The target is a copper ion binding protein, possibly a single domain of it: MTQSVSSTVLLSVDGMGCGSCVAKIEKTANAVEGVSTVSVDLAKKQASIGFSAPADAAAIAKAIDAAGYETKILG

The starting binder is a 122-residue nanobody (VHH): QVQLQESGGGLVQPGGSLRLSCAASGFSVRNAALSWVRQAPGEGREWVSYISRFYGNTYYARSVKGRFTIARDNVKNTLYLLMDSLKSDDTAVYYCARYTPAADGYGIDTHWGQGTQVTVSS

The two are predicted to dock like this:
């Protein structure tokens, strides 16, 4: 059984052109305190991220965007 | 060489407004991922606002959303933080920061300015 998450956010993530980009996005998102799950869909150029406090959607999006992947919060 | 120089801080009453400036050299603010970060006495650095590299998507910490505005002026090569409805909790040293992808391919490198003091006191 996986651990429950308090919240999820769906992000669009531009600049995903390769498999190594998936690993970089996953590492970047997981480094944000409070992130527990990261699922990257390369075909849709989207990431679904499960989190709880102290993380919030804006902090997660900023971290990925700052790493070089233009990010938009979808929901 | 990358340099960031903050200015515009000072003493202001609660409810007041300030505009902070961050003059950039060695890079263009138009092509940069930039943020404002503050450090209150006895606390670590707290992210305040962020503006994305090309599309200008803006993000704000929950504590300042609706009161602060981040903007850049590509002509003056300067980042601004417009602060309204200031509270005593906003008292801090404010830094601007530039983010670039880390050289090892993972994470980010951060370049910091020197900081400008904002004090909100009656």
């Amino acid at each position: 059984m996986t651990q429950s998450v308090s919240s999820t956010v769906l992000l669009s993530v531009d600049g995903m052109g390769c498999g190594s980009c998936v690993a970089k996005i996953e590492k970047t998102a997981n480094a944000v305190e409070g992130v527990s799950t990261v699922s990257v869909d390369l075909a849709k150029k989207q990431a679904s991220i499960g989190f709880s406090a102290p993380a919030d959607a804006a902090a997660i999006a900023k971290a990925i965007d700052a790493a070089g992947y233009e990010t938009k919060i979808l929901g | 060489q990358v340099q960031l120089q903050e200015s515009g801080g000072g003493l202001v009453q609660p409810g007041g407004s300030l505009r902070l400036s961050c003059a950039a050299s060695g890079f263009s603010v138009r092509n940069a991922a930039l943020s404002w970060v503050r450090q209150a006495p006895g606390e670590g650095r707290e992210w305040v606002s962020y503006i994305s590299r090309f599309y200008g998507n803006t993000y704000y910490a929950r504590s300042v959303k609706g009161r602060f505005t981040i903007a850049r002026d590509n002509v003056k090569n300067t980042l601004y933080l417009l602060m309204d409805s200031l509270k005593s909790d906003d008292t801090a040293v404010y830094y601007c920061a530039r983010y670039t992808p880390a050289a090892d391919g993972y994470g980010i490198d951060t370049h910091w300015g020197q900081g400008t003091q904002v004090t909100v006191s009656s």

Residues are numbered sequentially along each chain, not by an antibody scheme. All structures and binding outcomes are computed predictions, with no experimental measurement behind them.

The target site comprises a helical face (Ala58, Ala61, Lys62, Asp65, Ala66, Ala67) and a neighbouring strand (Glu70 to Ile73). In the starting nanobody, framework Trp47, CDR2 Tyr50, and CDR3 Tyr99 and Ile108 cover the helix. CDR2 residues Ser52, Tyr55 and Asn57 hydrogen-bond to the strand, while Tyr59 spans both elements. CDR3 Tyr106 lies against target Lys24 and Lys27. Each trial is compared with the incumbent, the best design so far.

## Trial 1: G56D, Y59F, G105D

For G56D, Y59F and G105D together, the predicted binding verdict is favorable, and all three are carried forward. Without its hydroxyl, binder residue 59 loses a hydrogen bond to the target Thr71 backbone. The ring leaves target Ala58, keeps Ala61 and Ile73, and gains Lys62 and Asp65. Binder Asp56 grazes target Glu70, Asp105 has no persistent contact, and the binder Phe54 backbone gains a hydrogen bond to Glu70. A better-seated ring may contribute, but the substitutions are not separated here.

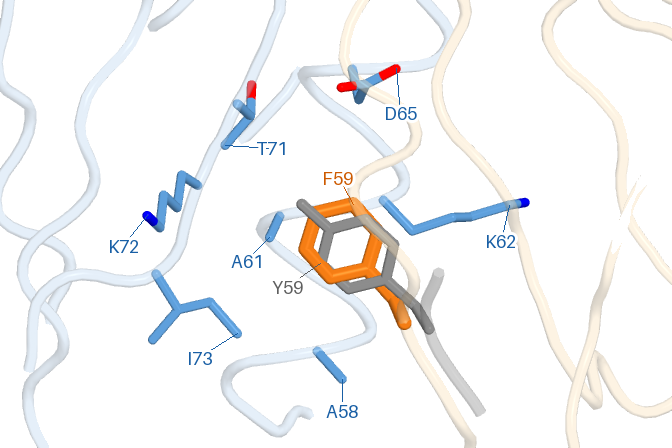
Y59F, with the old side chain in gray, the new one in orange, and target residues including Ala61, Lys62, Asp65, Thr71 and Ile73 in blue. Only one of the repeated predictions is pictured each time, with dashes for its possible hydrogen bonds; only those that persist from model to model count as bonds in the text.

## Trial 2: F59D

F59D amounts to a large predicted setback. The incumbent's Phe59 rests against target Ala61, Lys62, Asp65 and Ile73, whereas the variant cannot be placed reliably on the target. Aspartate probably fails to cover this partly nonpolar patch, and its charge would be costly to bury.

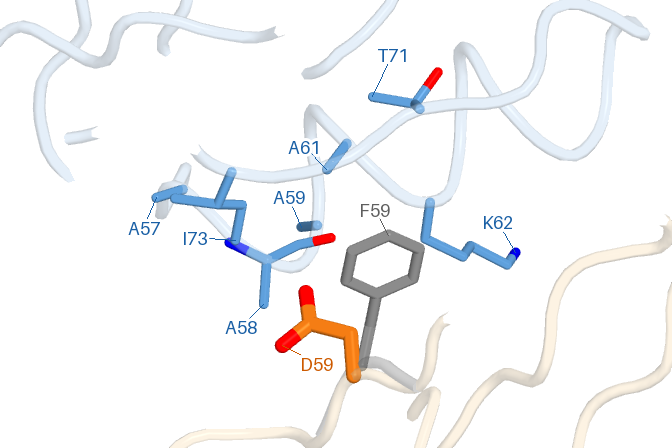
F59D overlaid on the incumbent's pose, near target Ala61, Lys62 and Ile73.

## Trial 3: R53T

The R53T variant is predicted to bind far less strongly than the incumbent. Arg53 in CDR2 donates a hydrogen bond to the target Asp65 backbone, and with threonine no dependable complex emerges. The short side chain presumably cannot reach that carbonyl.

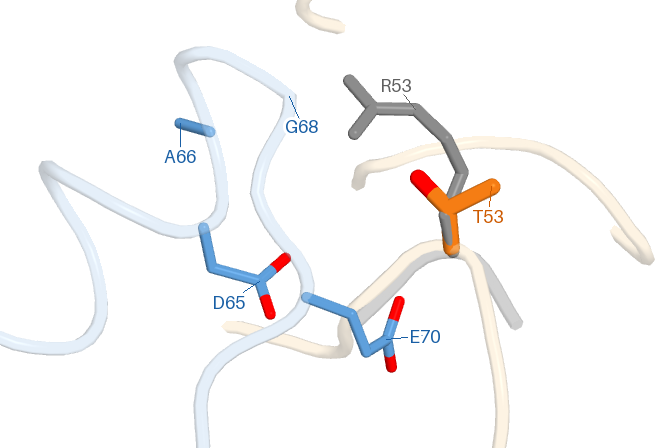
R53T overlaid on the incumbent's pose, near target Asp65, Ala66, Gly68 and Glu70.

## Trial 4: D56G, I108L

Looking at D56G with I108L, the computed verdict is unfavorable. Binder residue 56 still brushes target Glu70, and Leu108 meets target Ala66 and Ala67 as isoleucine does. Elsewhere, binder Phe59 loses contact with target Lys62. The contacts at the substituted positions do not explain the decline, and either change could be responsible.

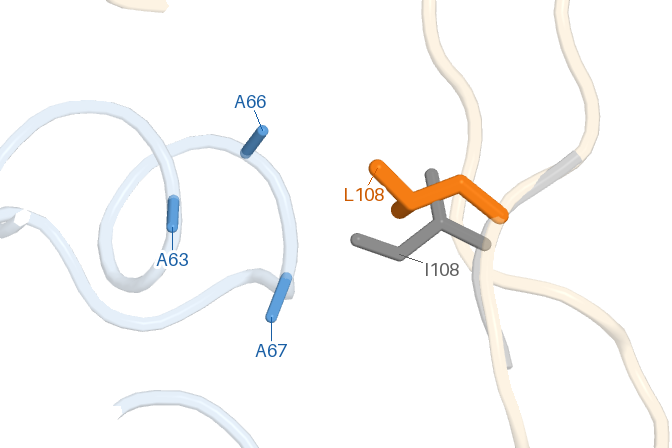
I108L beside target Ala63, Ala66 and Ala67.

## Trial 5: R53H

The prediction for R53H is a large setback. The variant has no well-defined binding mode. Histidine can donate a hydrogen bond, but it is shorter than arginine and mostly uncharged, so it probably cannot maintain the link to the target Asp65 backbone.

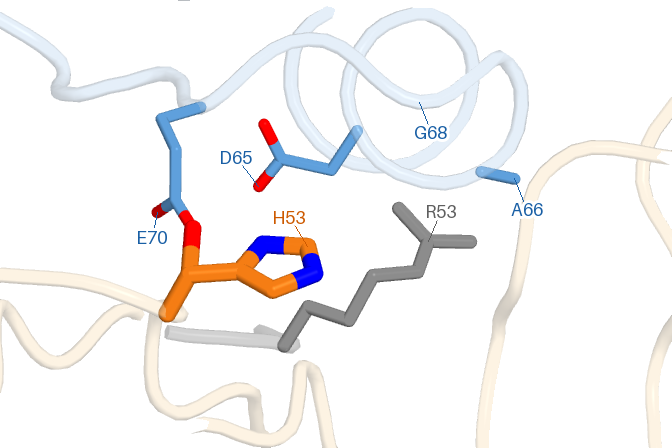
R53H beside target Asp65, Ala66, Gly68 and Glu70.

## Trial 6: F59I, Y99K

With F59I and Y99K, modelled binding is far weaker than the incumbent's. Both substitutions remove aromatic rings that touch target Lys62, and the resulting complex is uncertain. Isoleucine may cover the Phe59 patch poorly, and binder Lys99 may repel the target lysine, but their shares are unknown.

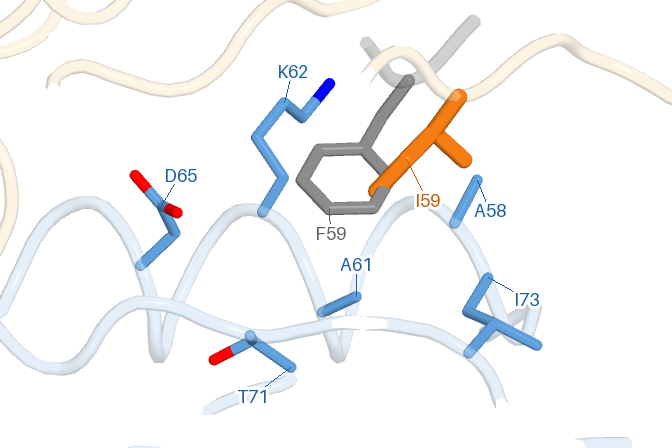
F59I beside target Ala61, Lys62, Asp65 and Ile73.

## Trial 7: Y50D, I108L

For Y50D with I108L, the predicted verdict is strongly unfavorable. Binder Tyr50 lies across target Lys62, Asp65 and Ala66, hydrogen-bonding to Asp65 and the Ala66 backbone, while Ile108 covers target Ala66 and Ala67. The variant has no reliable placement. Replacing the ring with a carboxylate near Asp65 is a plausible cause, although I108L may add to the loss.

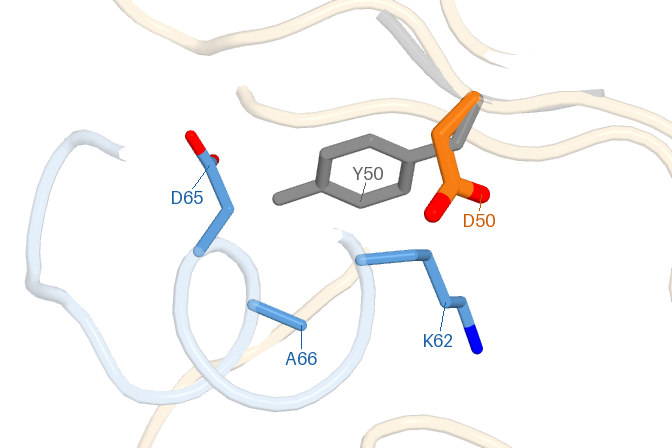
Y50D overlaid on the incumbent's pose, near target Lys62, Asp65 and Ala66.

## Trial 8: S52L, D56M, F59M

Together, S52L, D56M and F59M are a major computed setback. Leucine cannot reproduce the hydrogen bond from binder Ser52 to target Glu70, and flexible Met59 lacks the flat face of phenylalanine. Binder Asp56 has only a marginal contact to lose. With no trustworthy structure for the variant, the cause remains unassigned.

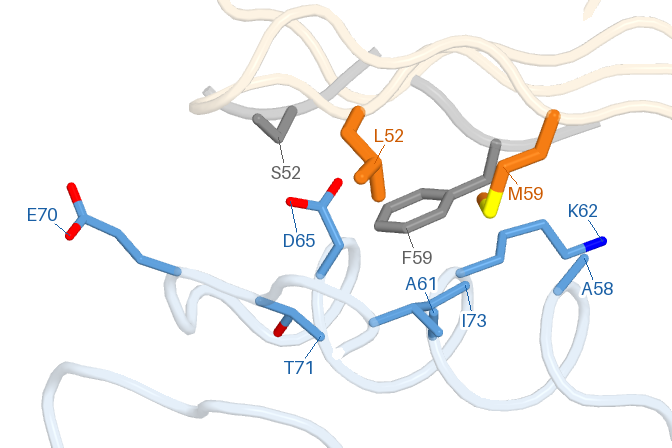
F59M and S52L beside target Ala61, Lys62, Asp65, Glu70 and Ile73.

## Trial 9: P101D, Y106I, I108A

The variant carrying P101D, Y106I and I108A is expected to bind far less strongly than the incumbent. These CDR3 positions normally meet target Ala67 and Gly68 (lightly, through Pro101), Lys24 and Lys27 (Tyr106), and Ala66 and Ala67 (Ile108). The new contacts cannot be defined. Losing proline's rigidity and nonpolar cover over the target alanines may both matter.

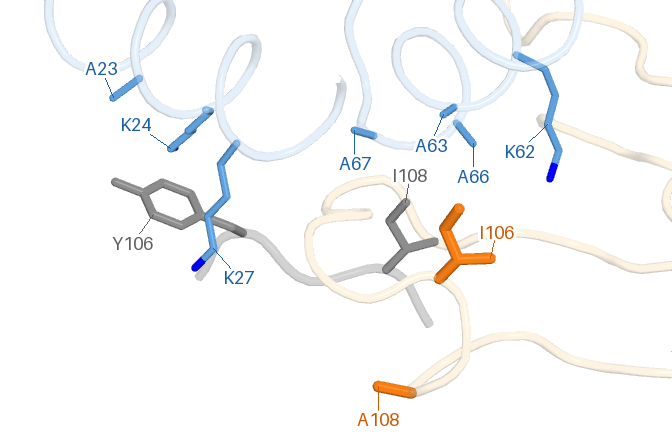
Y106I and I108A overlaid on the incumbent's pose, near target Lys24, Lys27, Ala66 and Ala67.

## Trial 10: Y50I, Y55H

Looking at Y50I with Y55H, the modelled verdict is strongly unfavorable. No convincing complex forms. Isoleucine cannot supply the hydrogen bonds from binder Tyr50 to target Asp65 and Ala66. Binder Tyr55 bonds to target Glu70 through its backbone, which histidine could in principle preserve, though the fit against Glu70 may change. Neither effect is isolated.

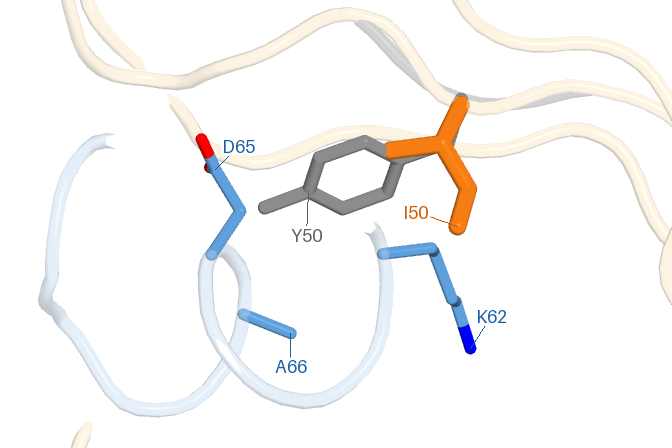
Y50I overlaid on the incumbent's pose, near target Lys62, Asp65 and Ala66.

## Trial 11: N57A, P101A

N57A with P101A is a large predicted setback. Binder Asn57 hydrogen-bonds to the target Thr71 backbone and leans on Lys72, while Pro101 only skims target Ala67 and Gly68. The variant's position is uncertain. Alanine removes the bonding amide at 57 and may loosen CDR3 at 101.

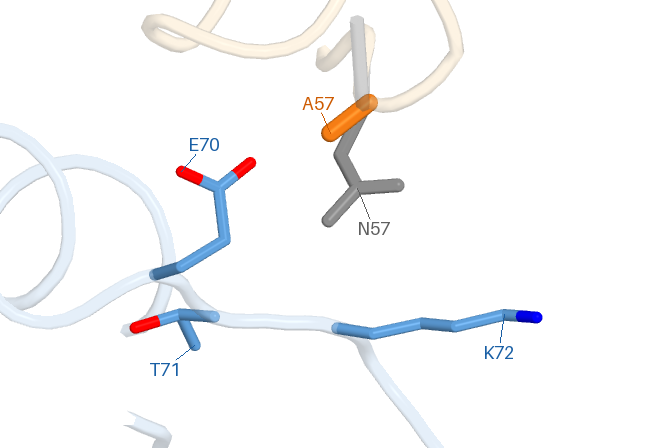
N57A overlaid on the incumbent's pose, near target Glu70, Thr71 and Lys72.

## Trial 12: R53L

The R53L variant is computed to bind far more weakly than the incumbent. Leucine's side chain cannot hydrogen-bond to the target Asp65 backbone, and no reliable complex is found. Threonine, histidine and leucine all fare similarly, suggesting that this position needs arginine's combination of reach and charged donor groups.

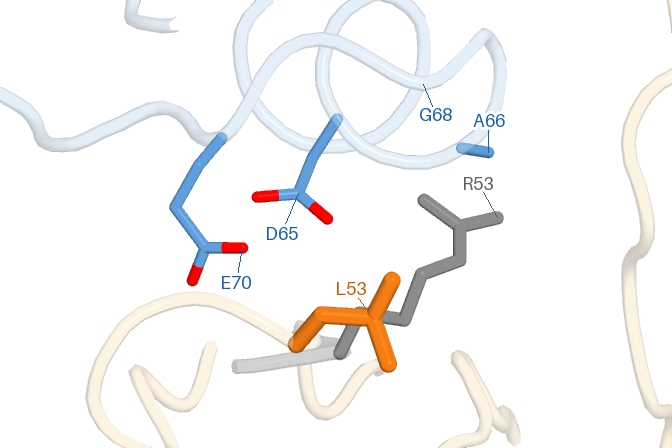
R53L overlaid on the incumbent's pose, near target Asp65, Ala66, Gly68 and Glu70.

## Trial 13: Y99L, Y106E

For Y99L with Y106E, the predicted verdict is favorable, and both join the incumbent. Binder Leu99 touches target Lys62 and Ala66 more lightly than tyrosine does. Glu106 gives up target Lys24 and keeps only slight contact with Lys27. These reduced contacts do not explain the gain. Attraction between the glutamate and the lysines is plausible, but Y99L could also contribute.

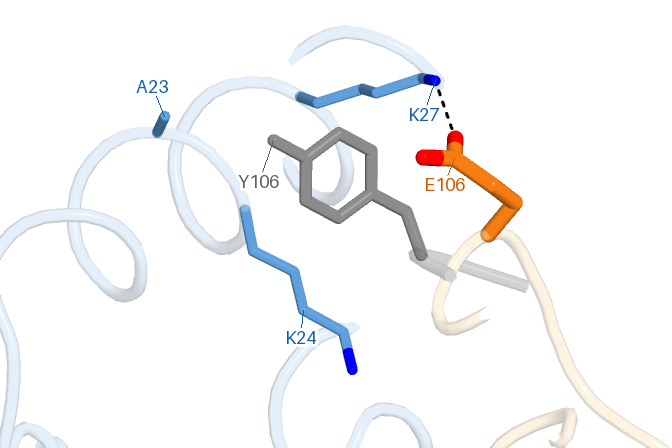
Y106E beside target Ala23, Lys24 and Lys27.

## Trial 14: F59Y

The reversion F59Y is a modelled setback. Binder Tyr59 regains target Ala58 and the hydrogen bond to the Thr71 backbone, but loses Asp65. An added hydrogen bond need not help: it may fail to repay the cost of stripping water from the hydroxyl, or it may hold the ring in a poorer position.

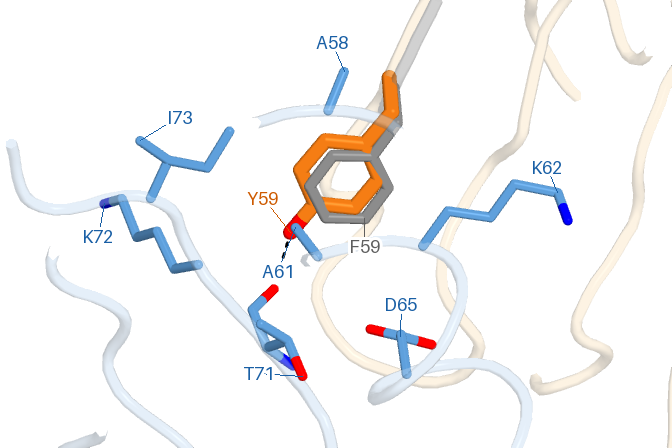
F59Y beside target Ala58, Ala61, Asp65, Thr71 and Ile73.

## Trial 15: N57S

The N57S variant is predicted to bind less strongly than the incumbent. Serine loses the bond to the target Thr71 backbone and scarcely reaches Lys72. Target Glu70 also loses its hydrogen bonds to binder Ser52 and the Phe54 and Tyr55 backbones. Ser52 bonds to target Asp65 instead, and Phe54 gains contact with target Gly68. Asn57 therefore appears to keep CDR2 aligned with the strand.

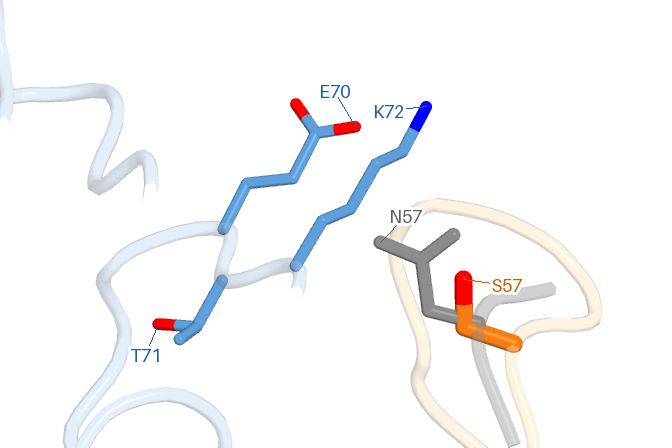
N57S beside target Glu70, Thr71 and Lys72.

## Trial 16: L99I

Looking at L99I, the computed verdict is favorable, and the substitution is kept. Where binder Leu99 only brushes target Lys62 and Ala66, Ile99 sits firmly against Ala66. The two residues are isomers, so the gain probably reflects shape, with branching nearer the backbone suiting this small nonpolar surface.

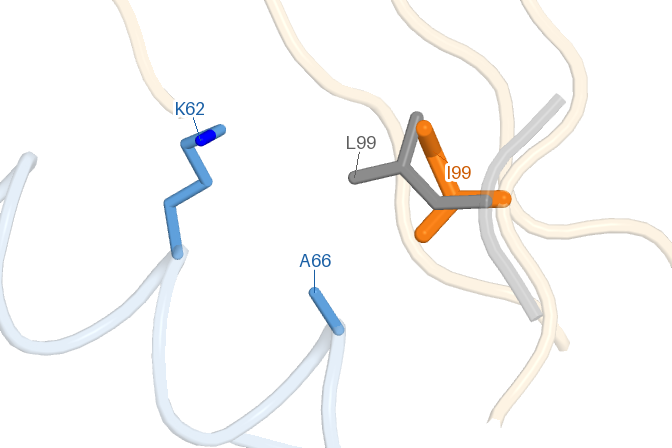
L99I beside target Lys62 and Ala66.

## Trial 17: F59Y

With Ile99 now in place, F59Y is again a predicted setback. Tyrosine once more trades target Asp65 for Ala58 and the Thr71 backbone bond. The preference for phenylalanine thus holds with either leucine or isoleucine at binder position 99.

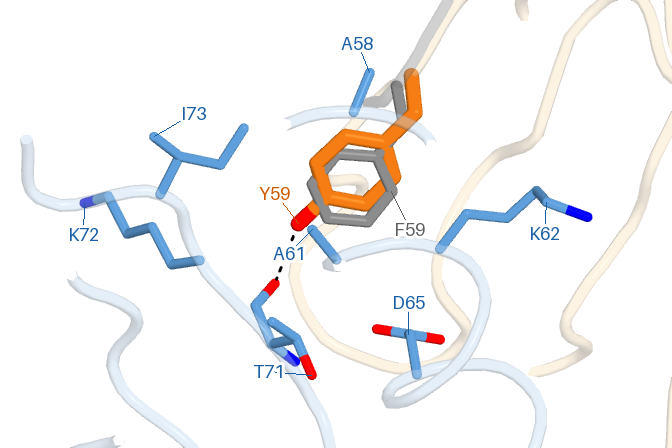
F59Y among target Ala58, Lys62, Asp65, Thr71 and Ile73.

## Trial 18: Y50N, Y55K, P101E

With Y50N, Y55K and P101E, expected binding is far weaker than the incumbent's. The substitutions remove binder Tyr50 from target Lys62, Asp65 and Ala66, the Tyr55 ring from beside Glu70, and Pro101 from Ala67. The variant cannot be positioned with confidence. Asparagine is probably too short to replace Tyr50, though any of the three changes may contribute.

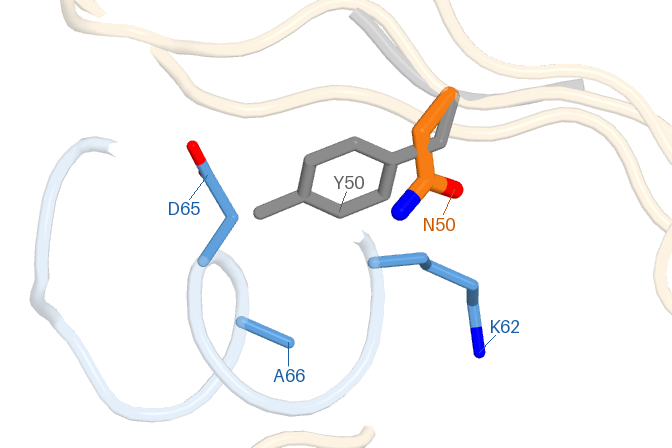
Y50N overlaid on the incumbent's pose, near target Lys62, Asp65 and Ala66.

## Final design

The best design overall comes from trial 16 and carries G56D, Y59F, Y99I, G105D and Y106E: QVQLQESGGGLVQPGGSLRLSCAASGFSVRNAALSWVRQAPGEGREWVSYISRFYDNTFYARSVKGRFTIARDNVKNTLYLLMDSLKSDDTAVYYCARITPAADDEGIDTHWGQGTQVTVSS

Its predicted binding is far better than the starting design's, and its interface is modelled with moderate confidence. In this model, binder Glu106 forms a salt bridge with target Lys27, and binder framework Arg62 forms one with target Asp56.

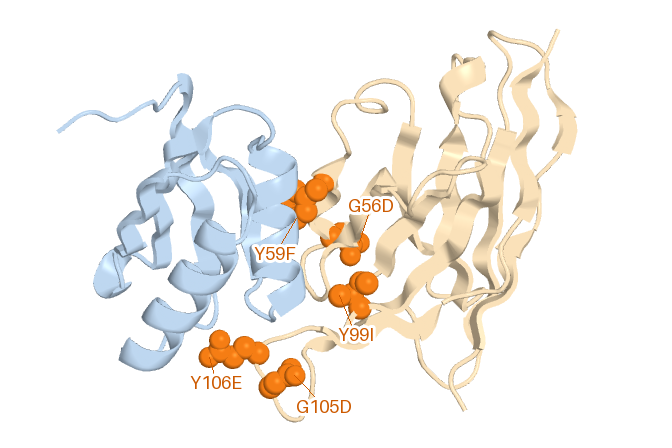
The final complex, with the target in pale blue, the binder in pale orange, and side chains that differ from the start as orange spheres.

## What the target wants from a binder

The predictions favor an interface carried by CDR2. Single substitutions give the clearest support: phenylalanine at 59 to cover the patch between helix and strand, arginine at 53 to reach the target Asp65 backbone, and asparagine at 57 to bond to the Thr71 backbone. Binder Tyr50 on the helix also appears important, as do Ser52 and the backbone of residues 54 and 55 around target Glu70, although none is changed alone.

Around this core, the predictions favor nonpolar cover for the target's helical alanines, supplied by binder Trp47, Ile99, Pro101 and Ile108, with isoleucine preferred over leucine at 99. Glutamate at 106 plausibly complements target Lys27, but its benefit is seen only alongside Y99L.

The predictions disfavor shorter side chains at binder positions 53 and 57, and aspartate or an added hydroxyl at 59. Every combination that removes Tyr50 or Pro101 also fares far worse, so both are best retained.